The binder covers a largely nonpolar surface on the FeS cluster biogenesis domain-containing protein from Phytohabitans, built from neighbouring strands, the loop leading into one of them and the end of a helix. The binder is a nanobody, numbered sequentially along its chain. All structures and binding effects here are model predictions, not experimental findings.

Target sequence: MVTLTDNAIGLIRRLTARPGVPDQAGLRIATGSGAGALTVGVVSGPLDGDHIVDSSGARVFLDAAAVRALDDKSLDAALQDGTVTFTVTDRPA

Starting nanobody: QVQLQESGGGLVQAGGSLRLSCAASGGTVIISTEGWFRQAPGKEREFVAASNWLFDKTYYADSVRGRFTISRDNAKNTVYLEMNSLKPEDTAVYYCAASNSTGGFGRSPSEYDFWGQGTQVTVSS

The two are predicted to dock like this:
């Protein structure tokens, strides 16, 4: 199971609370296939078959391959000078 | 390591259409910005289109606006460049590019960390 840092929780909540964004919107992280790279975007809701993680109001949707790729990982985020970056790190042992 | 691979290039007559695809594989870097660039023989690499998926912002070069569309299929996690009303001047090697940040406007090659090897698009008259 992926774990969200406090930074990620806060930023995801801010991204999905912007004007014009639907109430069910969340951050979708996907690979498409088992070998695919991780991509991220704000979507209006989960796709069929997505796994849903809700951490303190931060909604994250993951396709099946992303669930496996992020298992036992930590999702972090940073916002600096208007630039957003999401990163994946190993959780502390 | 993230690797990008373009597909869908080829030979097409003027006025025709092509759809390029960009597949990303490998690595633990999370991609939030993707774009397309092109380079014709004897010319510098030029911006074509880019999109940021966190803020839903999309940008086009003036030369392709109204004819080309960048999009993403969320189910397949694949980025496309739909090219319509193609002209001989569109003949170039097309490159997919990606970044893990949302900085800038995405129009400069220096804003992208990962690049594909390119796919040839040739538009005959």
């Amino acid at each position: 199971m992926v774990t969200l840092t406090d930074n990620a929780i806060g930023l995801i909540r801010r991204l999905t609370a912007r004007p014009g964004v639907p109430d069910q919107a969340g951050l979708r992280i996907a690979t498409g296939s088992g070998a695919g790279a991780l991509t991220v975007g704000v979507v209006s809701g989960p796709l069929d078959g997505d796994h849903i993680v809700d951490s303190s109001g931060a909604r994250v949707f993951l396709d099946a391959a992303a669930v496996r790729a992020l298992d036992d990982k930590s999702l972090d985020a940073a916002l600096q000078d208007g630039t957003v970056t999401f990163t994946v790190t190993d959780r502390p042992a | 390591q993230v690797q990008l691979q373009e597909s869908g290039g080829g030979l097409v007559q003027a006025g025709g259409s092509l759809r390029l695809s960009c597949a990303a594989s490998g690595g633990t870097v999370i991609i939030s910005t993707e774009g397309w660039f092109r380079q014709a023989p004897g010319k510098e690499r030029e911006f074509v289109a880019a999109s940021n998926w966190l803020f839903d912002k999309t940008y086009y070069a003036d030369s392709v606006r109204g004819r080309f569309t960048i999009s993403r299929d969320n189910a397949k996690n694949t980025v496309y460049l739909e090219m319509n009303s193609l002209k001989p001047e569109d003949t170039a090697v097309y490159y997919c590019a990606a970044s893990n940040s949302t900085g800038g406007f995405g129009r400069s090659p220096s804003e992208y960390d990962f690049w594909g090897q390119g796919t040839q698009v040739t538009v005959s008259s």

At the start, the binder's CDR1 runs along target L38 to V40, CDR2 lies between target V42 and the helix carrying L15, and CDR3 meets target V84. Each trial is compared with the incumbent, the best design so far.

## Trial 1: positions 32, 55 and 102

Within the binder, S to I at position 32, F to D at 55 and T to V at 102 together sharply decrease predicted affinity. Originally, S32 grazes target V40, F55 rests on target L15 and V84, and T102 hydrogen-bonds to the V84 backbone. The variant cannot be placed reliably. Burying a charge or losing a hydroxyl could each be costly, but the effects are inseparable here.

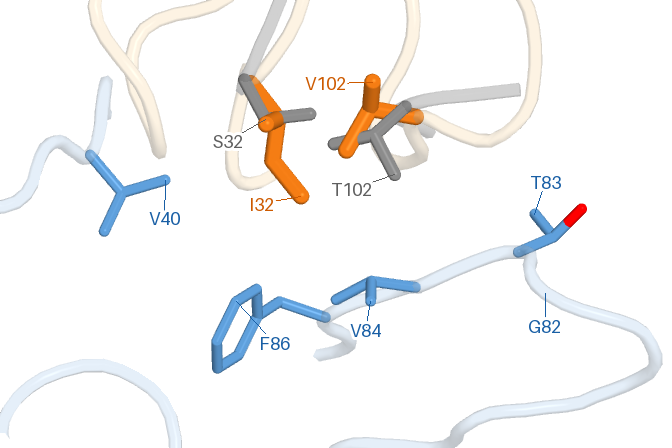
T to V at 102 and S to I at 32 near target V40, V84 and F86, with old side chains gray, new ones orange and target residues blue. Here and below, any dashes link polar atoms that lie close in one sampled model; some don't hold up in repeat predictions, and the text doesn't count them.

## Trial 2: position 31

For I to W at position 31, the computed verdict is strongly destabilizing for binding. This CDR1 isoleucine pairs its backbone with target L38 and V40 while its side chain lies against T39. With tryptophan, no dependable binding arrangement emerges, perhaps because the large ring fits poorly beside the paired backbones.

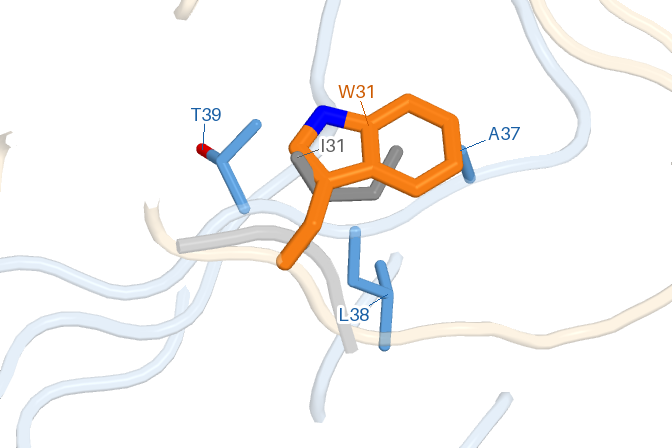
I to W at 31 beside target A37, L38 and T39.

## Trial 3: position 30

The expectation is that I to F at position 30 weakens binding. Binder I30 nestles among target L38, V40, F86 and V88. Phenylalanine keeps these and also reaches target I29, L75 and T87, but hydrogen bonds to target A37 rearrange: binder A24 and N77 lose theirs, and G26 gains one. The ring may fit only by shifting its surroundings.

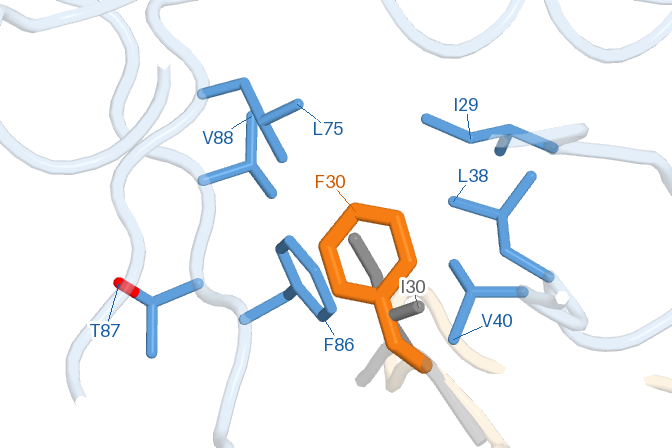
I to F at 30 among target I29, L38, V40, L75 and F86.

## Trial 4: positions 28, 55 and 100

The modelled effect on binding of T to R at position 28, F to D at 55 and N to L at 100 is highly detrimental. In the incumbent, T28 brushes target L38 and V88, and N100 skims target V84 to F86. The variant has no trustworthy placement. As in trial 1, aspartate replaces a ring lying on nonpolar residues, a plausible but unisolated cause.

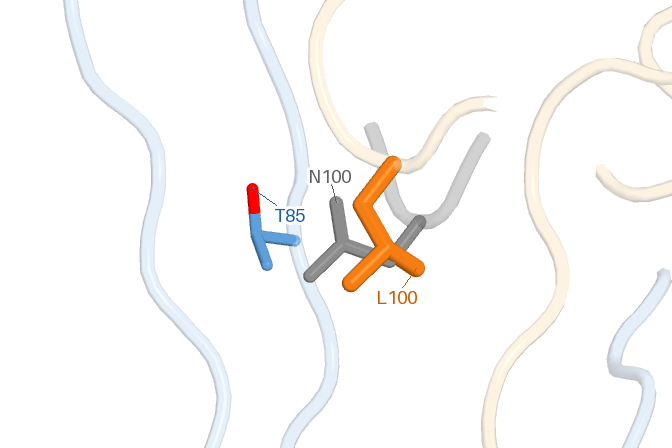
N to L at 100 near target T85, with the variant overlaid on the earlier design's pose.

## Trial 5: position 102

With T to I at position 102, the target is predicted to find the binder a much looser partner. Threonine holds target V84 through both its backbone and its side chain, whereas the isoleucine variant settles into no convincing pose. Both residues branch close to the backbone, which points to the missing hydroxyl.

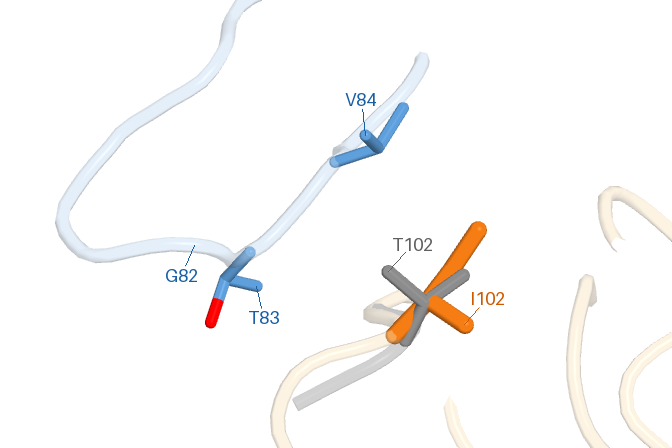
T to I at 102 beside target G82, T83 and V84.

## Trial 6: positions 26, 31 and 54

Changing G to L at position 26, I to E at 31 and L to T at 54 greatly lowers predicted affinity. Binder G26 normally bonds backbone to backbone with target A35, and L54 lies against target V40, G41, V84 and F86. The variant's position is uncertain. Stiffening the glycine site, adding charge at 31 or shrinking the leucine might each contribute.

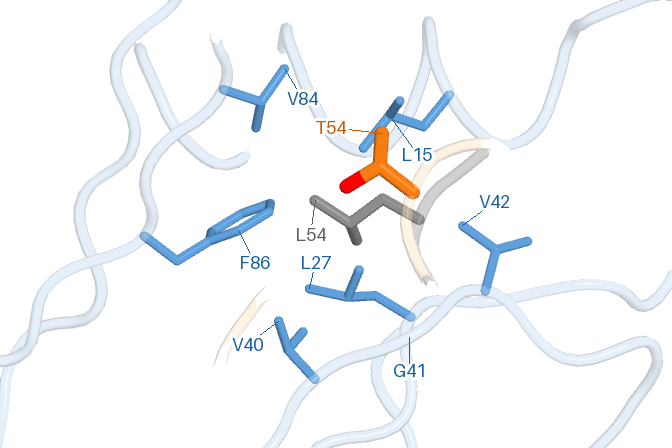
L to T at 54 near target V40, V84 and F86, with the variant overlaid on the earlier design's pose.

## Trial 7: positions 32, 55 and 102

Together, S to L at position 32, F to V at 55 and T to N at 102 are computed to destabilize binding severely. Binder L32 gains packing on target V40 and F86, but V55 gives up L15 and V84 and only grazes R18. Binder N102 keeps the backbone pairing with target V84 without threonine's side-chain bond. Backbone bonds to target A35, A37 and V42 also vanish, and a new one to L38 apparently does not compensate.

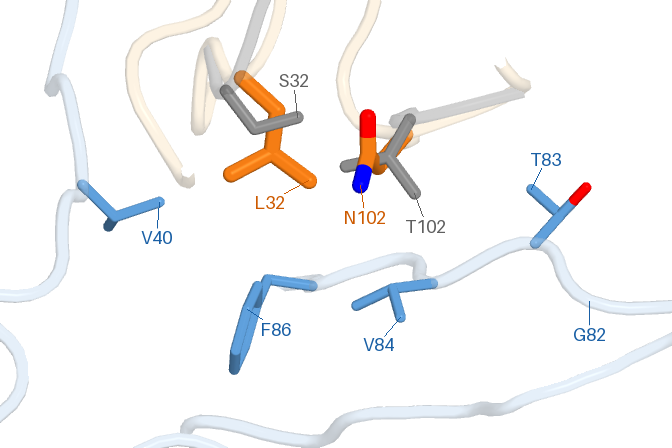
T to N at 102 and S to L at 32 near target V40, V84 and F86.

## Trial 8: position 34

The model suggests that E to T at position 34 strengthens binding, and this variant becomes the incumbent. Neither residue at this CDR1 position touches the target steadily. Elsewhere, binder F55 gains packing on target R18, while L54 loses its hydrogen bond to R18, R72 its bond to target T39, and N77 its packing on target A30. These shifts do not explain the gain; removing a charge near the interface may help indirectly.

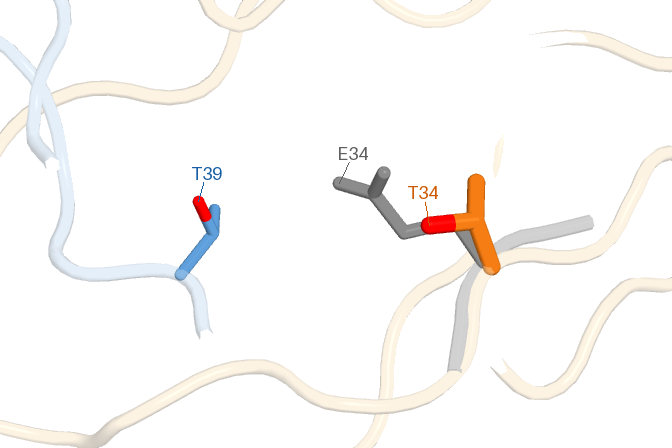
E to T at 34, shown with target T39.

## Trial 9: positions 26, 55 and 104

The predicted effect of G to H at position 26, F to W at 55 and G to H at 104 is very unfavorable for binding. Binder H26 keeps the backbone bond to target A35, W55 covers target L15, R18 and V84 as phenylalanine does, and position 104 still makes no lasting contact. The contacts leave the loss unexplained, though replacing glycines can strain loops.

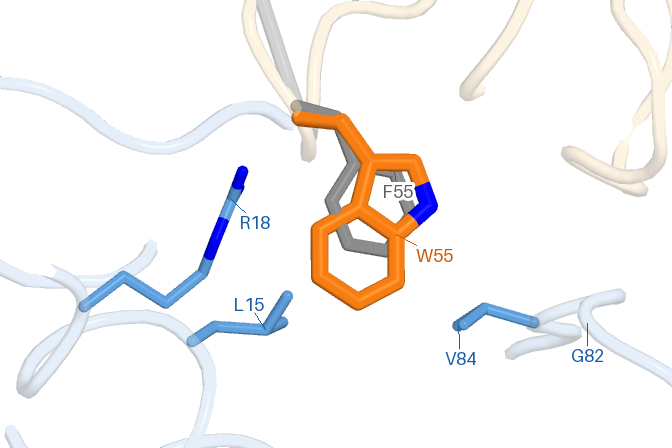
F to W at 55 against target L15, R18 and V84.

## Trial 10: position 102

Given T to F at position 102, the binder is expected to be a looser partner. Both the backbone and side-chain hydrogen bonds to target V84 disappear, and the ring only skims G82, T83 and V84. Light nonpolar contact seems a poor exchange for threonine's directed bonds.

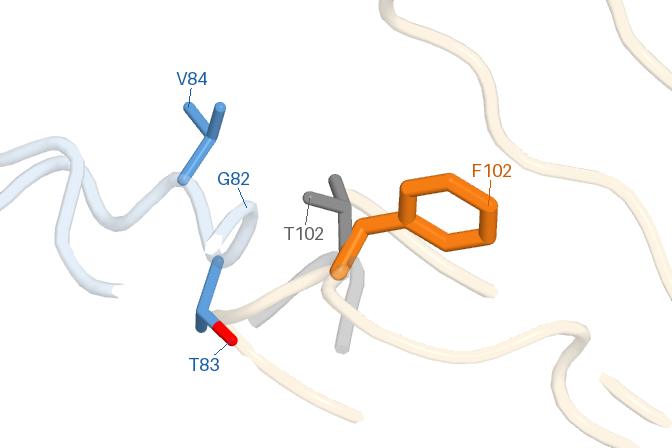
T to F at 102 beside target G82, T83 and V84.

## Trial 11: position 102

Made in the incumbent carrying T34, T to I at position 102 markedly decreases predicted affinity. Backbone pairing with target V84 survives, but the side-chain bond goes, and binder N77 loses its bonds to the backbone of target T31 and A37. This again implicates the hydroxyl, although it does not explain why isoleucine costs more than phenylalanine.

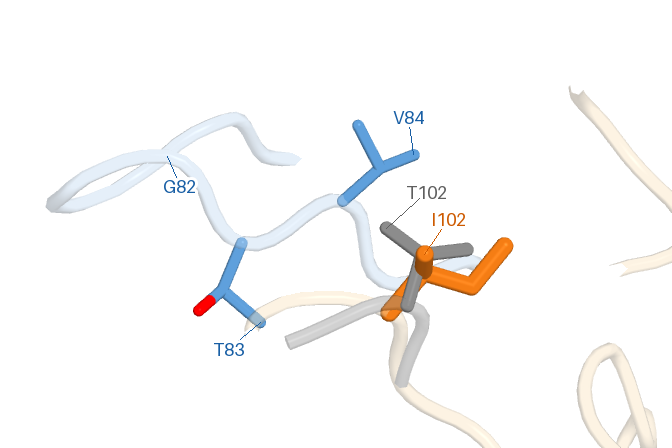
T to I at 102, shown with target G82, T83 and V84.

## Trial 12: positions 31, 53 and 54

For I to F at position 31, W to L at 53 and L to E at 54, the modelled verdict is heavily destabilizing for binding. In the incumbent, I31 and W53 pair with the target strand at V40 and V42, and L54 covers a nonpolar patch. No credible pose is found for the variant. Glutamate seems ill suited to that patch, but is not tested alone.

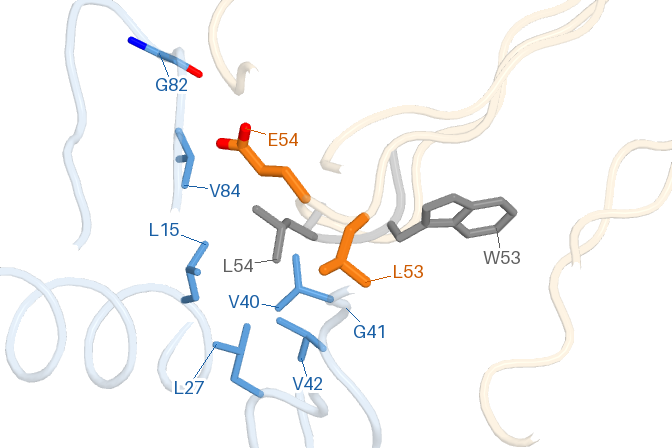
L to E at 54 and W to L at 53 near target V40, V42 and V84, with the variant overlaid on the earlier design's pose.

## Trial 13: position 31

The prediction is that I to F at position 31 alone weakens binding greatly. Phenylalanine preserves the backbone bonds to target L38 and V40 and touches A37 as well as T39. Binder V29 gains a backbone bond to target L38, while N77 loses its bond to A37. Taken with trial 2, this suggests that an aromatic ring crowds the site.

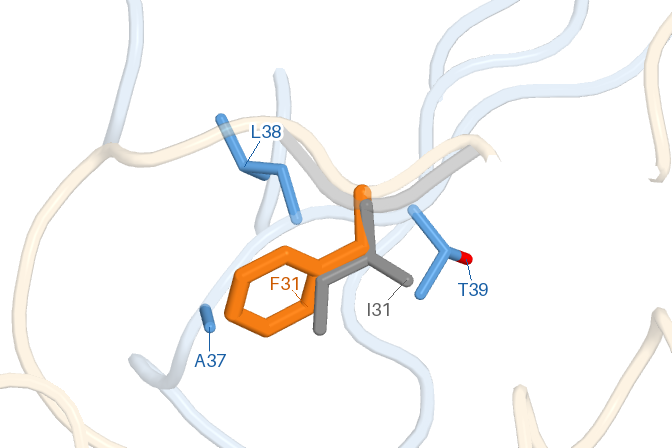
I to F at 31 beside target A37, L38 and T39.

## Trial 14: position 30

The computed effect of I to L at position 30 on binding is roughly neutral, so the incumbent stays. Leucine retains target L38, V40, F86 and V88 and adds T87, while binder V2 slips off target A37. The pocket appears to accept another aliphatic residue of the same size more readily than a ring.

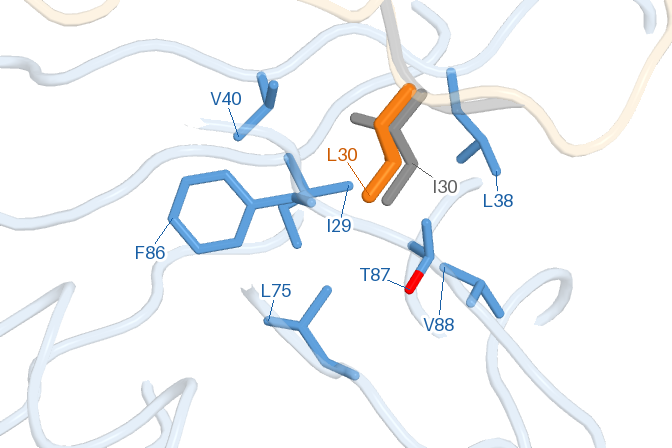
I to L at 30 among target L38, V40, F86, T87 and V88.

## Trial 15: positions 26, 29 and 53

With G to M at position 26, V to G at 29 and W to T at 53, the model makes the binder a far looser partner. Binder G29 gains a backbone bond to target L38, and T53 bonds to the V40 backbone while still pairing with V42. However, M26 loses glycine's bond to target A35, and binder A24 and N77 release A37. The loosened hold on this target loop may outweigh the additions.

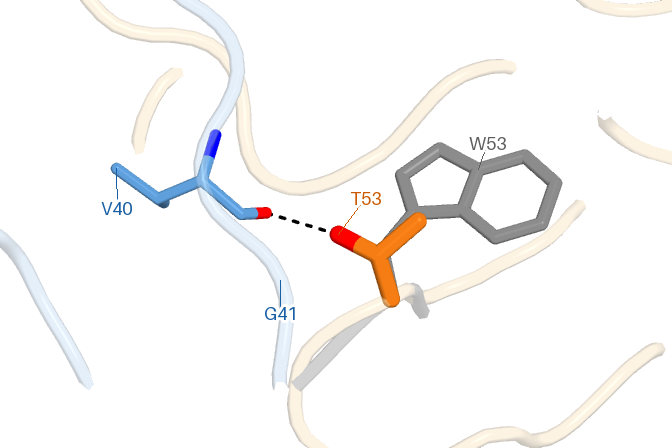
W to T at 53 beside target V40 and G41.

## Trial 16: positions 26, 53 and 55

Substituting G to L at position 26, W to L at 53 and F to Y at 55 steeply reduces predicted affinity. The original residues contact target A35, V42 and the patch around L15, respectively. The variant cannot be positioned with confidence, so its contacts offer no explanation.

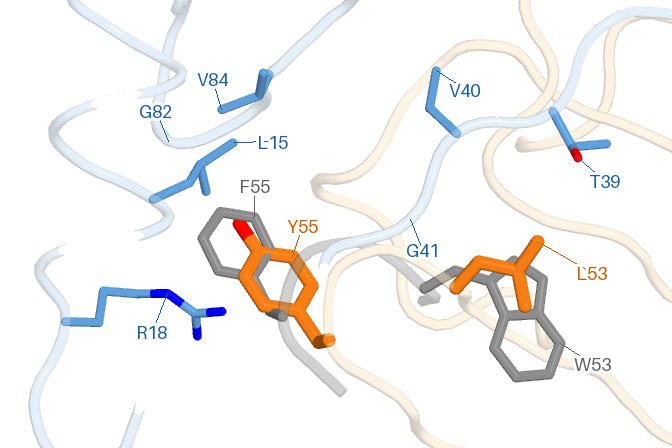
F to Y at 55 and W to L at 53 near target L15, R18, V40 and V84.

## Trial 17: positions 34, 55 and 101

Together, T to W at position 34, F to L at 55 and S to N at 101 are computed to stabilize binding, and all three pass into the new incumbent. Binder W34 now just reaches target T39, which I30 and W53 also pack against as I31 withdraws. Binder L55 leaves target L15 and V84 but stays against R18, adding a hydrogen bond from its own backbone. Binder N101 settles on target T83, which serine only brushes. The gain comes despite binder K57 approaching the like-charged R18, and no single substitution can claim it.

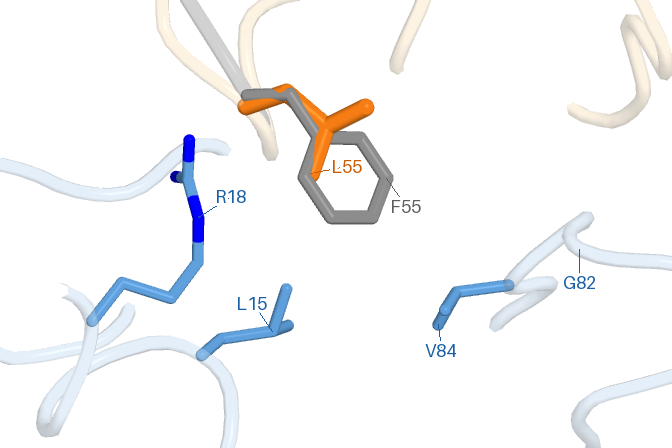
F to L at 55 near target L15, R18 and V84.

## Trial 18: position 100

The expectation is that N to Q at position 100 leaves binding about unchanged, and it is not carried forward. The longer amide rests on target T85, where asparagine only skims V84 to F86, but binder N77 loses its bond to target A37. These changes may offset each other.

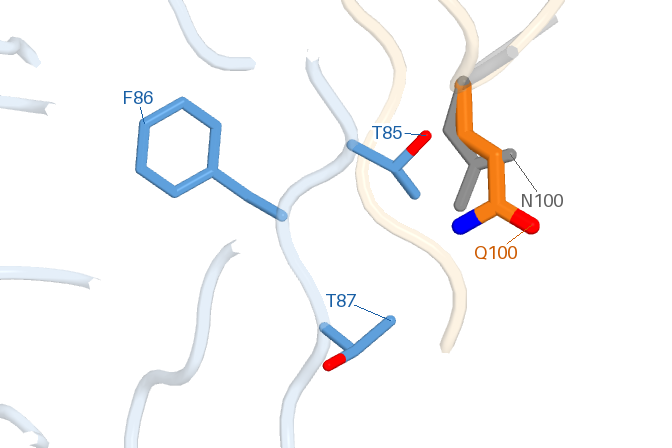
N to Q at 100 beside target T85, F86 and T87.

## Trial 19: positions 26, 32 and 54

The predicted effect on binding of G to V at position 26, S to R at 32 and L to M at 54 is severely detrimental. The incumbent's bond from G26 to target A35 and packing by L54 give way to an uncertain placement. Arginine in place of the small serine beside nonpolar target V40 could be responsible, as could either accompanying substitution.

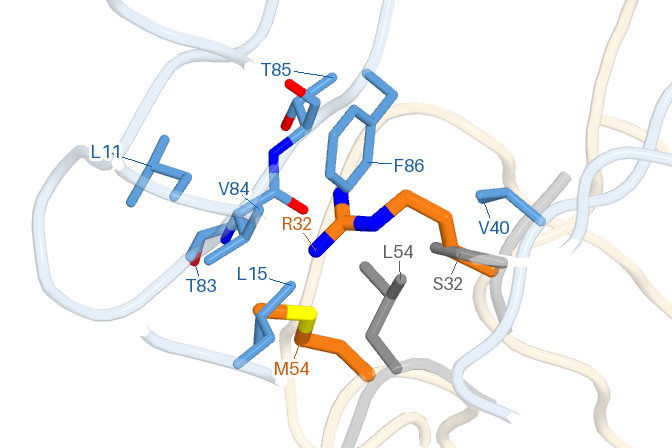
L to M at 54 and S to R at 32 near target V40, V84 and F86, with the variant overlaid on the earlier design's pose.

## The resulting design

The best design overall comes from trial 17. It differs from the start by E to W at position 34, F to L at 55 and S to N at 101, and has a confidently modelled interface and better predicted binding.

Final nanobody: QVQLQESGGGLVQAGGSLRLSCAASGGTVIISTWGWFRQAPGKEREFVAASNWLLDKTYYADSVRGRFTISRDNAKNTVYLEMNSLKPEDTAVYYCAASNNTGGFGRSPSEYDFWGQGTQVTVSS

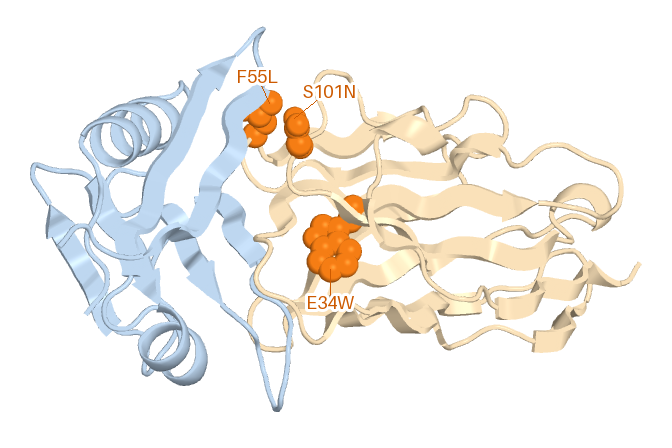
The whole final complex, with the target pale blue, the binder pale orange and side chains that differ from the start as orange spheres.

## What this target wants

The predictions favor backbone pairing flanked by well-fitted nonpolar side chains. Binder A24, G26, I31 and W53 bond to the target backbone from A35 to V42, supported by the framework amide N77. Position 30 suits isoleucine or leucine in the pocket of target L38, V40, F86 and V88, and position 31 suits isoleucine. Aromatic rings fare worse at both.

Threonine is preferred at binder position 102, probably for its hydroxyl, although its bonds to target V84 are not among the final model's steady contacts. At 34, threonine does better than glutamate, and tryptophan does well alongside L55 and N101. Position 100 accepts either amide.

The predictions also favor keeping binder G26, S32, W53 and L54, and avoiding charges against the target's nonpolar patches, though these lessons rest on combined substitutions. Extra bulk deserves caution, since reaching more of this surface often comes with weaker predicted binding.